The target is an antibiotic biosynthesis monooxygenase from Alphaproteobacteria, possibly just one domain of it: MEMTMPTSSSAGSLALAVTWEARPGEADAVADILRRMASAVRSKEPNVLRFEPHRSPSNDHVFFLYELFTDEAAFEAHQQTDHFKSLIVEQGLPKLVRRERVPFTPLAA

The starting binder is a nanobody: EVQLVESGGGLVEAGGSLRLSCVASGLIFSIYEMAWFRQVPGQEREFVSHISDLGSETYYADSVKGRFTISRDNAKNAMYLQMNELKPDDTAVYYCAATQLPSERYYRPERYKFWGQGTQVTVSS

Folding the sequences together gives this model.
Amino acid sequence: MEMTMPTSSSAGSLALAVTWEARPGEADAVADILRRMASAVRSKEPNVLRFEPHRSPSNDHVFFLYELFTDEAAFEAHQQTDHFKSLIVEQGLPKLVRRERVPFTPLAA
Amino acid sequence: EVQLVESGGGLVEAGGSLRLSCVASGLIFSIYEMAWFRQVPGQEREFVSHISDLGSETYYADSVKGRFTISRDNAKNAMYLQMNELKPDDTAVYYCAATQLPSERYYRPERYKFWGQGTQVTVSS
Repeated sequence: MEMTMPTSSSAGSLALAVTWEARPGEADAVADILRRMASAVRSKEPNVLRFEPHRSPSNDHVFFLYELFTDEAAFEAHQQTDHFKSLIVEQGLPKLVRRERVPFTPLAA
Repeated sequence: EVQLVESGGGLVEAGGSLRLSCVASGLIFSIYEMAWFRQVPGQEREFVSHISDLGSETYYADSVKGRFTISRDNAKNAMYLQMNELKPDDTAVYYCAATQLPSERYYRPERYKFWGQGTQVTVSS
């Protein structure tokens, strides 16, 4: 079954470029958290169109996440899910020295 | 429900210092970006400072750079503004604001979902 995703709205799509930097000794745990989070997002959140974590080849404590939401409401809902609270808030964020989230407007639909 | 409560305002002589606090409840503080705005009666709210959710990025209005320092303590659900070398022009009601939606336009009040009641800062000459 192919899911036909987003319903366009006046809010428009939201893209985020996200950087995580893990605390010393936490990089492998962060990688595992991000893999589990990506799996949960894929299975449970149809309005998160992309959730794609990457690990830097030059610094194994640095990760890049490309995130794409159908709109700002989808982003807000994403942060209210049980898997976000467990994997990101309770497990992930305490293992970081830095998180940056930079919004973008997609140019190609 | 979400509450942001400012404290630490008061009357201070020019050149003096104050430290403002904002304590949050009813939200997961560590996923919110926080800001201070200020307002003089008859004027729109003015951006003062912004801090990212983990505190790794900070931004300041030009008028306060070098004098004000924003910080946060996520374990205490608190954000702070250390205000040094205060000037009469710093007299205003100071508001704490919060958003979970990142934006390059962090200086705009409409980007913030939750607001405190404000605390008065009065700087006498």

The site spans two kinds of surface on the target. Strands contribute Leu16 and the stretch from Val97 to Pro103, rich in arginine and preceded by the loop residue Leu96. Helices contribute Phe75, Glu76, Gln79, Phe84, Val89 and Leu93. The nanobody meets them with its three binding loops, CDR1, CDR2 and CDR3, and residues are numbered sequentially along each chain.

All the structures here are modeled, and the effects on binding are estimates that no experiment has tested. Each round makes one edit to the working design, the best binder so far, and is judged against it.

What does Ser103→Arg, in the binder's CDR3, do to binding? Predicted affinity stays about level. The serine only grazes the target's Pro103, and the arginine only grazes the target's Arg101. A long, charged side chain finds no partner here, and the working design keeps its serine.

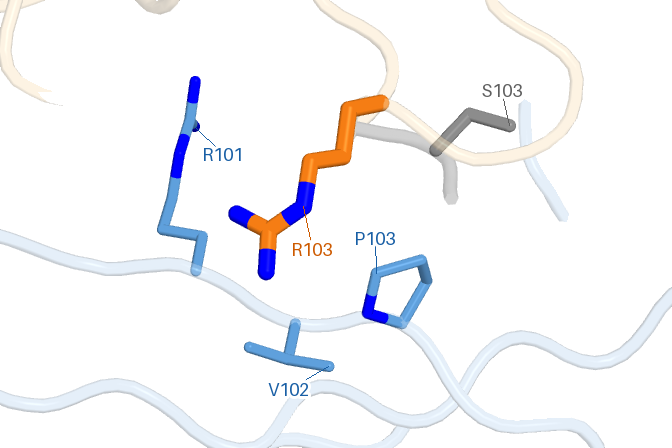
Ser103→Arg beside the target's Arg101, Val102 and Pro103, with the old side chain in gray, the new one in orange and target residues in blue. Each close-up shows one of several predicted models, with close polar atoms joined by dashes; only those that persist from model to model count as bonds in the text.

How does the binder respond to Asp53→Tyr in CDR2? The edit is predicted to weaken binding severely. The aspartate forms salt bridges with the target's Arg99 and Arg101, whereas the tyrosine variant cannot be placed on the target with confidence. Lost negative charge and added bulk are both plausible causes, and this edit cannot separate them. Asp53 stays.

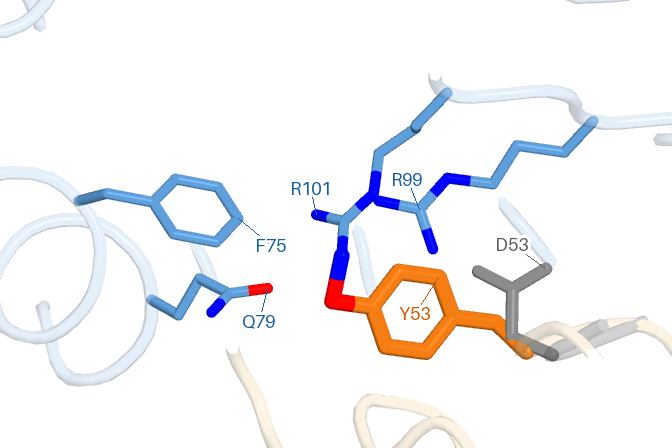
Asp53→Tyr with the target's Phe75, Gln79, Arg99 and Arg101.

What follows from Ile31→Phe in CDR1? By the model, the binder is far less likely to bind. The isoleucine rests against the target's Gln79 and Phe84 while its backbone hydrogen-bonds to the target's Arg101. With phenylalanine, no reliable arrangement of the complex emerges. Both side chains are hydrophobic, so shape is the likely problem: a rigid ring may not fit where the branched chain does. The edit is dropped.

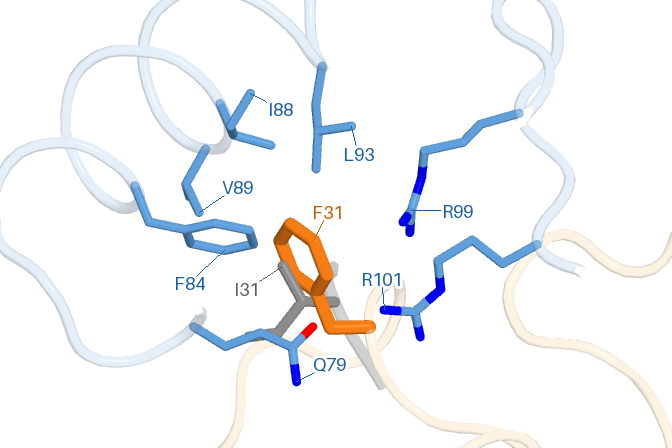
Ile31→Phe among target residues including Gln79, Phe84, Val89 and Arg101.

Does Ser56→Thr, in CDR2, make a difference? Predicted binding is much the same. The serine lies against the target's Arg98, while the threonine, a methyl group larger, just brushes the target's Val97. The particular contact made here seems to matter little, and the serine remains.

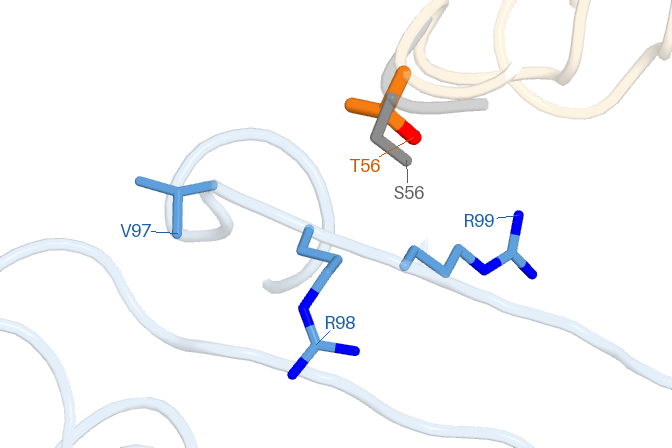
Ser56→Thr next to the target's Val97, Arg98 and Arg99.

What happens with Ile28→Val in CDR1? The model finds the binder about as likely to bind as before. Isoleucine touches Lys85 and Val89 of the target, and the shorter valine retains only Val89. This suggests that the lysine contact is dispensable, but trimming it gains nothing, so Ile28 is kept.

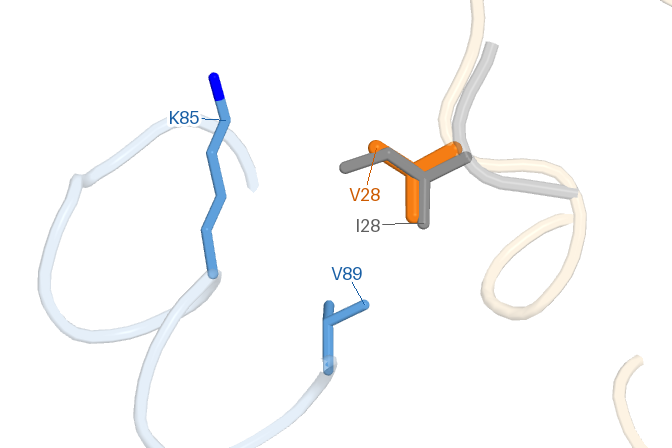
Ile28→Val with the target's Lys85 and Val89.

How does Asp53→Leu fare? Predicted affinity falls. Leucine is close to aspartate in size and branching but cannot form salt bridges with the target's Arg99 and Arg101, and the variant's position on the target is uncertain. That points to charge as a real part of the aspartate's contribution, and the working design retains it.

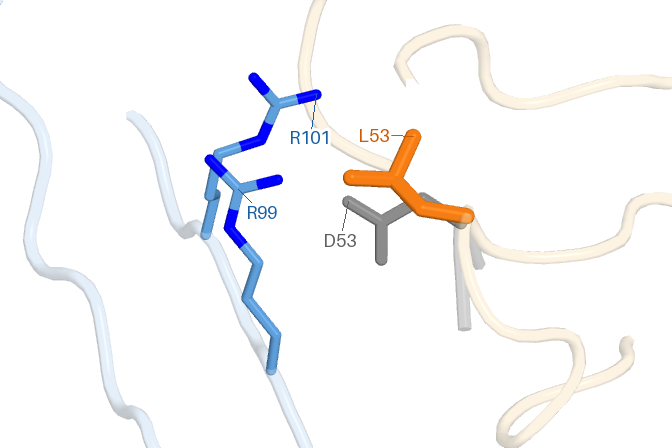
Asp53→Leu facing the target's Arg99 and Arg101.

What is the effect of Ser103→Trp? Predicted affinity hardly moves. The indole ring settles against the target's Pro103, which the serine scarcely reaches. Aromatic rings often pair well with proline, yet an added contact need not bring a predicted gain. With serine, arginine and tryptophan all comparable, this position looks permissive, and the serine stays.

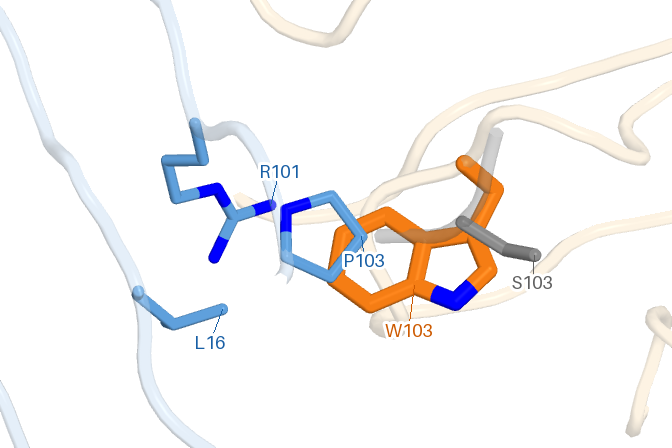
Ser103→Trp near the target's Leu16, Arg101 and Pro103.

Where does Glu33→Gly, in CDR1, leave the binder? It is predicted to bind about as well as before. The glutamate makes only marginal contact with the target's Arg101, and glycine has no lasting contact with the target. The binder's Leu54 also slips off the target's Arg98. Unlike Asp53, this acidic residue appears expendable, although the edit is not adopted.

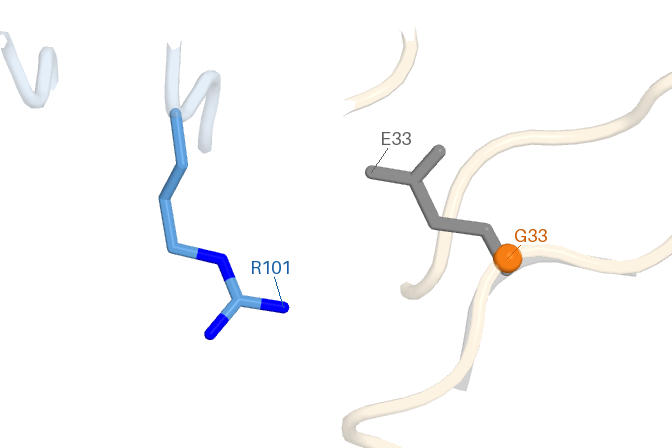
Glu33→Gly and the target's Arg101.

What comes of Asp53→Lys? The edit is predicted to impair binding greatly. It puts a positive charge where a negative one pairs with the target's Arg99 and Arg101, and the model finds no convincing way to dock the variant. Repulsion probably compounds the loss of the salt bridges, which would explain why lysine does worse than leucine. The aspartate is retained.

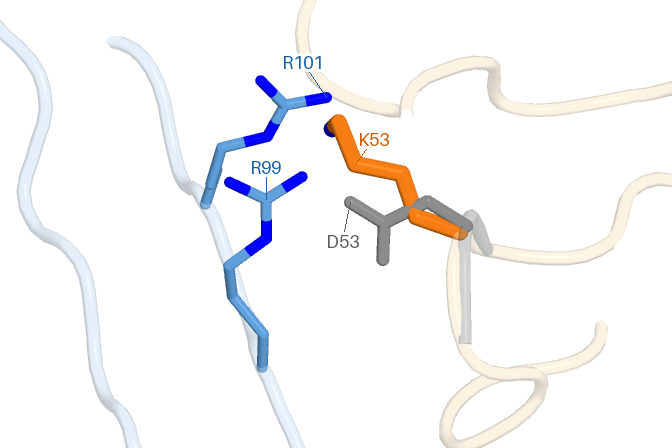
Asp53→Lys, with the variant laid onto the earlier design's pose beside the target's Arg99 and Arg101.

Does Ser30→Asn, in CDR1, alter the picture? There is no appreciable change in predicted binding. Either side chain sits at the fringe of the target's Val89, Leu93 and Arg99. Exchanging one small polar residue for another leaves those glancing contacts as they are, and Ser30 remains.

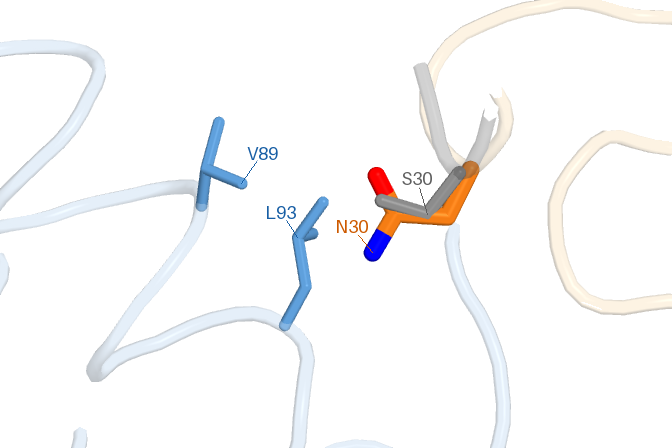
Ser30→Asn near the target's Val89 and Leu93.

How does Gln100→Thr, in CDR3, turn out? Predicted affinity holds roughly steady. The glutamine hydrogen-bonds to the target's Gln79, while the shorter threonine only skims the target's Phe75, Gln79 and Arg101. That bond seems to add little in this setting, perhaps because water can satisfy the same polar groups. The working design keeps Gln100.

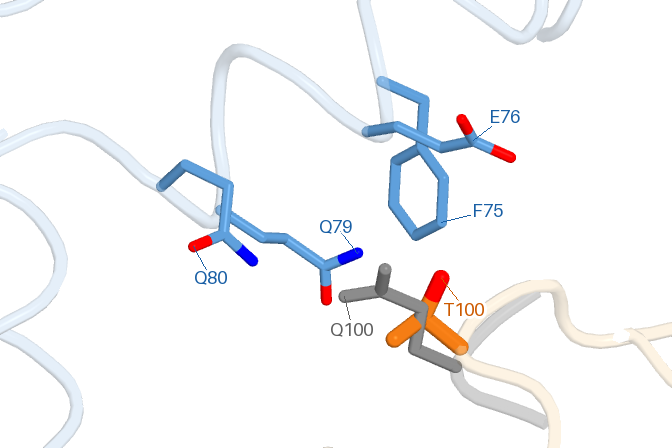
Gln100→Thr with the target's Phe75, Glu76, Gln79 and Gln80.

What does the model make of Asp53→Trp? The binder becomes much less likely to bind. Tryptophan has no charge to offer the target's Arg99 and Arg101, and no trustworthy complex results. Aromatic rings can stack against arginine, but neither this one nor tyrosine substitutes for the salt bridges, perhaps for lack of room. Asp53 stays.

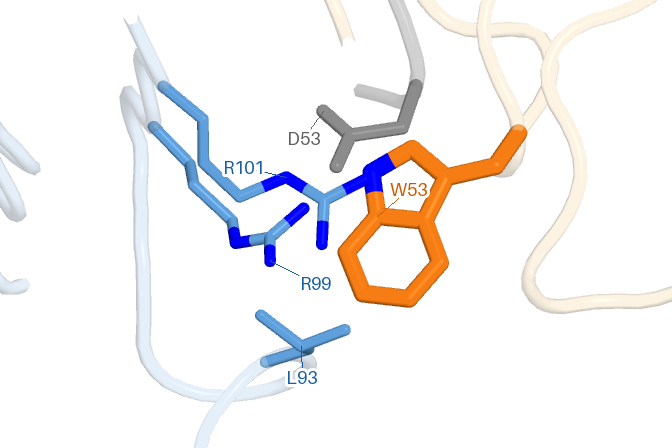
Asp53→Trp with the target's Leu93, Arg99 and Arg101.

And what of Asp53→Val? It is predicted to weaken binding, though less drastically than tryptophan. Valine cannot pair with the target's Arg99 and Arg101 either, and the binder's placement is again in doubt. Taken together, the variants suggest that losing the negative charge is costly, and that adding a large ring or a positive charge costs more. The aspartate remains.

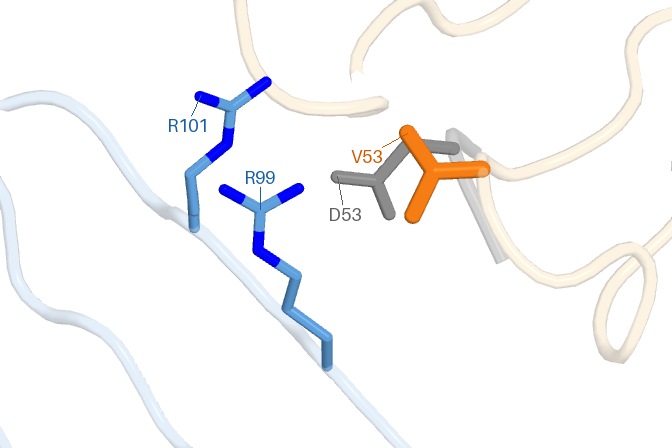
Asp53→Val opposite the target's Arg99 and Arg101.

What happens with Glu57→Ser in CDR2? Predicted affinity rises. The binder's glutamate presses against the target's Glu100, bringing like charges together, whereas the small, neutral serine hardly reaches it. Relief of that repulsion is the likely reason for the gain. It comes even though the binder's Leu54 loses contact with the target's Arg98, and the binder's Lys113 loses its salt bridge to the target's Glu76. Ser57 enters the working design.

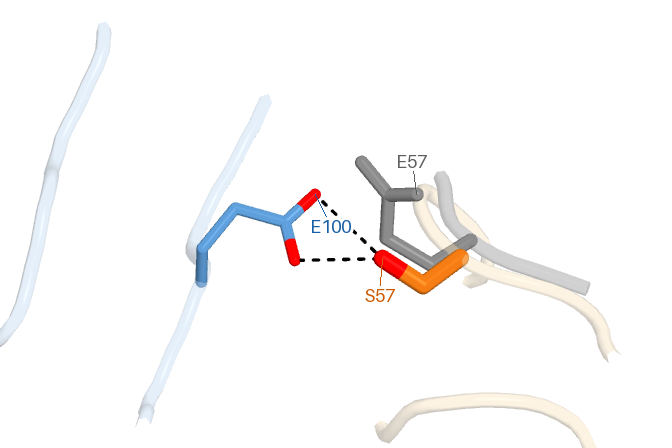
Glu57→Ser beside the target's Glu100.

How does Leu101→Pro, in CDR3, compare with this working design? By the model, it is about equally likely to bind. The leucine lies against the target's Glu72 and Phe75, and proline keeps Phe75 while trading Glu72 for the target's Leu14.

Neighboring contacts rearrange too. The binder's Gln100 gains contact with the target's Phe75 but loses a backbone hydrogen bond to the target's Gln79, and the binder's Pro102 leaves Phe75. The salt bridge from binder Lys113 to target Glu76 returns, while that from binder Arg111 to target Glu72 breaks. These gains and losses appear to cancel, and Leu101 stays.

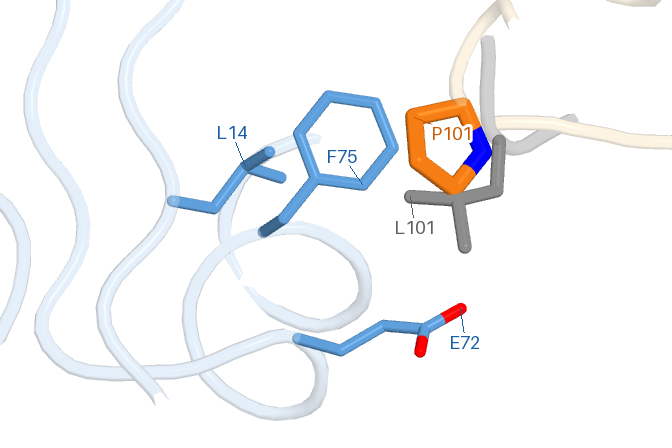
Leu101→Pro with the target's Leu14, Glu72 and Phe75.

What does Pro102→Trp do in the same loop? It is predicted to strengthen binding. The proline sits against the target's Phe75 and Arg101. Tryptophan instead lies along the target's Glu100 and Val102, and its backbone hydrogen-bonds to the backbone of the target's Arg101. Proline lacks a backbone NH, so replacing it may help the loop pair with this strand while the indole supplies a broad packing surface.

The whole binder also shifts. Its Leu54 regains the target's Arg98, and its Gln100 meets the target's Phe75 and hydrogen-bonds to the target's Arg101, giving up a backbone bond to the target's Gln79. The binder's Glu33 and Asp53 lose salt bridges to Arg101, though Asp53 still holds the target's Arg99. The gain therefore cannot be assigned to any one contact. Trp102 joins Ser57 in the working design.

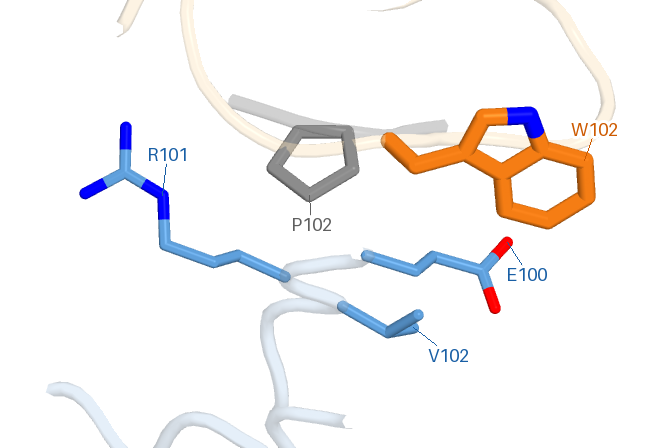
Pro102→Trp, with the old binder laid onto the new pose, beside the target's Glu100, Arg101 and Val102.

What is the result of Leu101→Met in this setting? The edit is predicted to impair binding. In the shifted pose, the binder's leucine nestles among the target's Leu16, Phe75, Arg101 and Pro103. Methionine leaves these for the target's Leu14, and the binder's Trp102 comes away from the target's Glu100 and Val102. A compact side chain that stays on Phe75 may help seat the loop. That would fit the tolerated proline as well, although it was tried before Trp102 was present. Leu101 is kept.

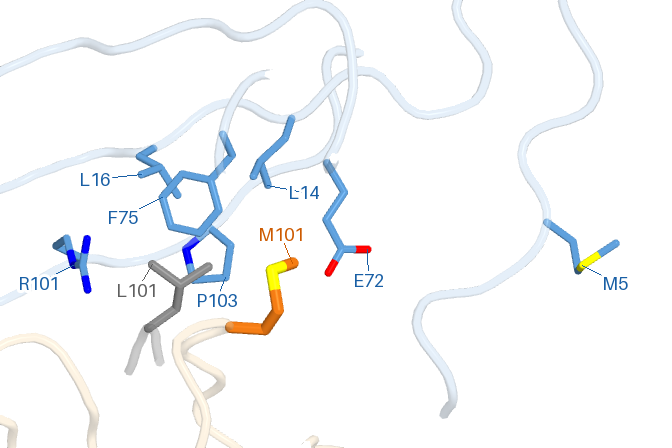
Leu101→Met among target residues including Leu14, Leu16, Phe75, Arg101 and Pro103.

The best design overall carries Glu57→Ser and Pro102→Trp: EVQLVESGGGLVEAGGSLRLSCVASGLIFSIYEMAWFRQVPGQEREFVSHISDLGSSTYYADSVKGRFTISRDNAKNAMYLQMNELKPDDTAVYYCAATQLWSERYYRPERYKFWGQGTQVTVSS

Its predicted binding is far stronger than that of the starting nanobody, and the modeled interface is of moderate confidence.

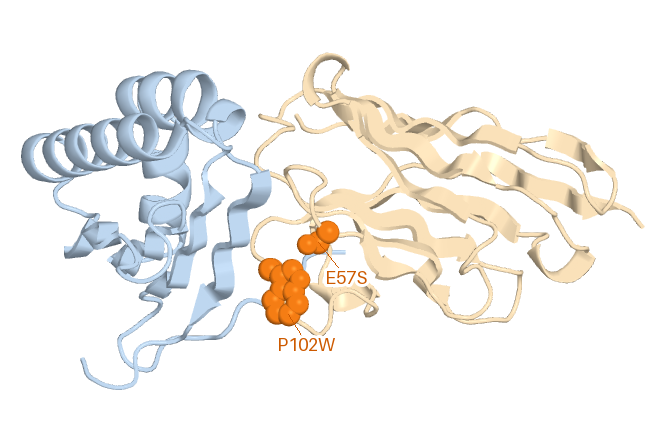
The final complex, with the target in pale blue, the binder in pale orange and the side chains that differ from the start as orange spheres.

For this target, the predictions favor a binder that matches the charges along the Arg99 to Arg101 stretch. Binder position 53 calls for a small acidic side chain, aspartate, paired with the target's Arg99. The aliphatic, aromatic and positive replacements tried all lower predicted affinity. At binder position 57, near the target's Glu100, a small neutral residue is preferred to another acid.

They also favor nonpolar side chains of the appropriate shape. The binder's Ile31 suits the target's Gln79 and Phe84, where phenylalanine is best avoided. The binder's Trp102 covers the target's Glu100 and Val102 and pairs with the strand's backbone. Beside it, Leu101 fits against the target's Leu16, Phe75, Arg101 and Pro103 better than the more flexible methionine. Binder positions 28, 30, 33, 56, 100 and 103 accept the substitutions tried in the starting design with little predicted effect, so they appear to offer the most freedom.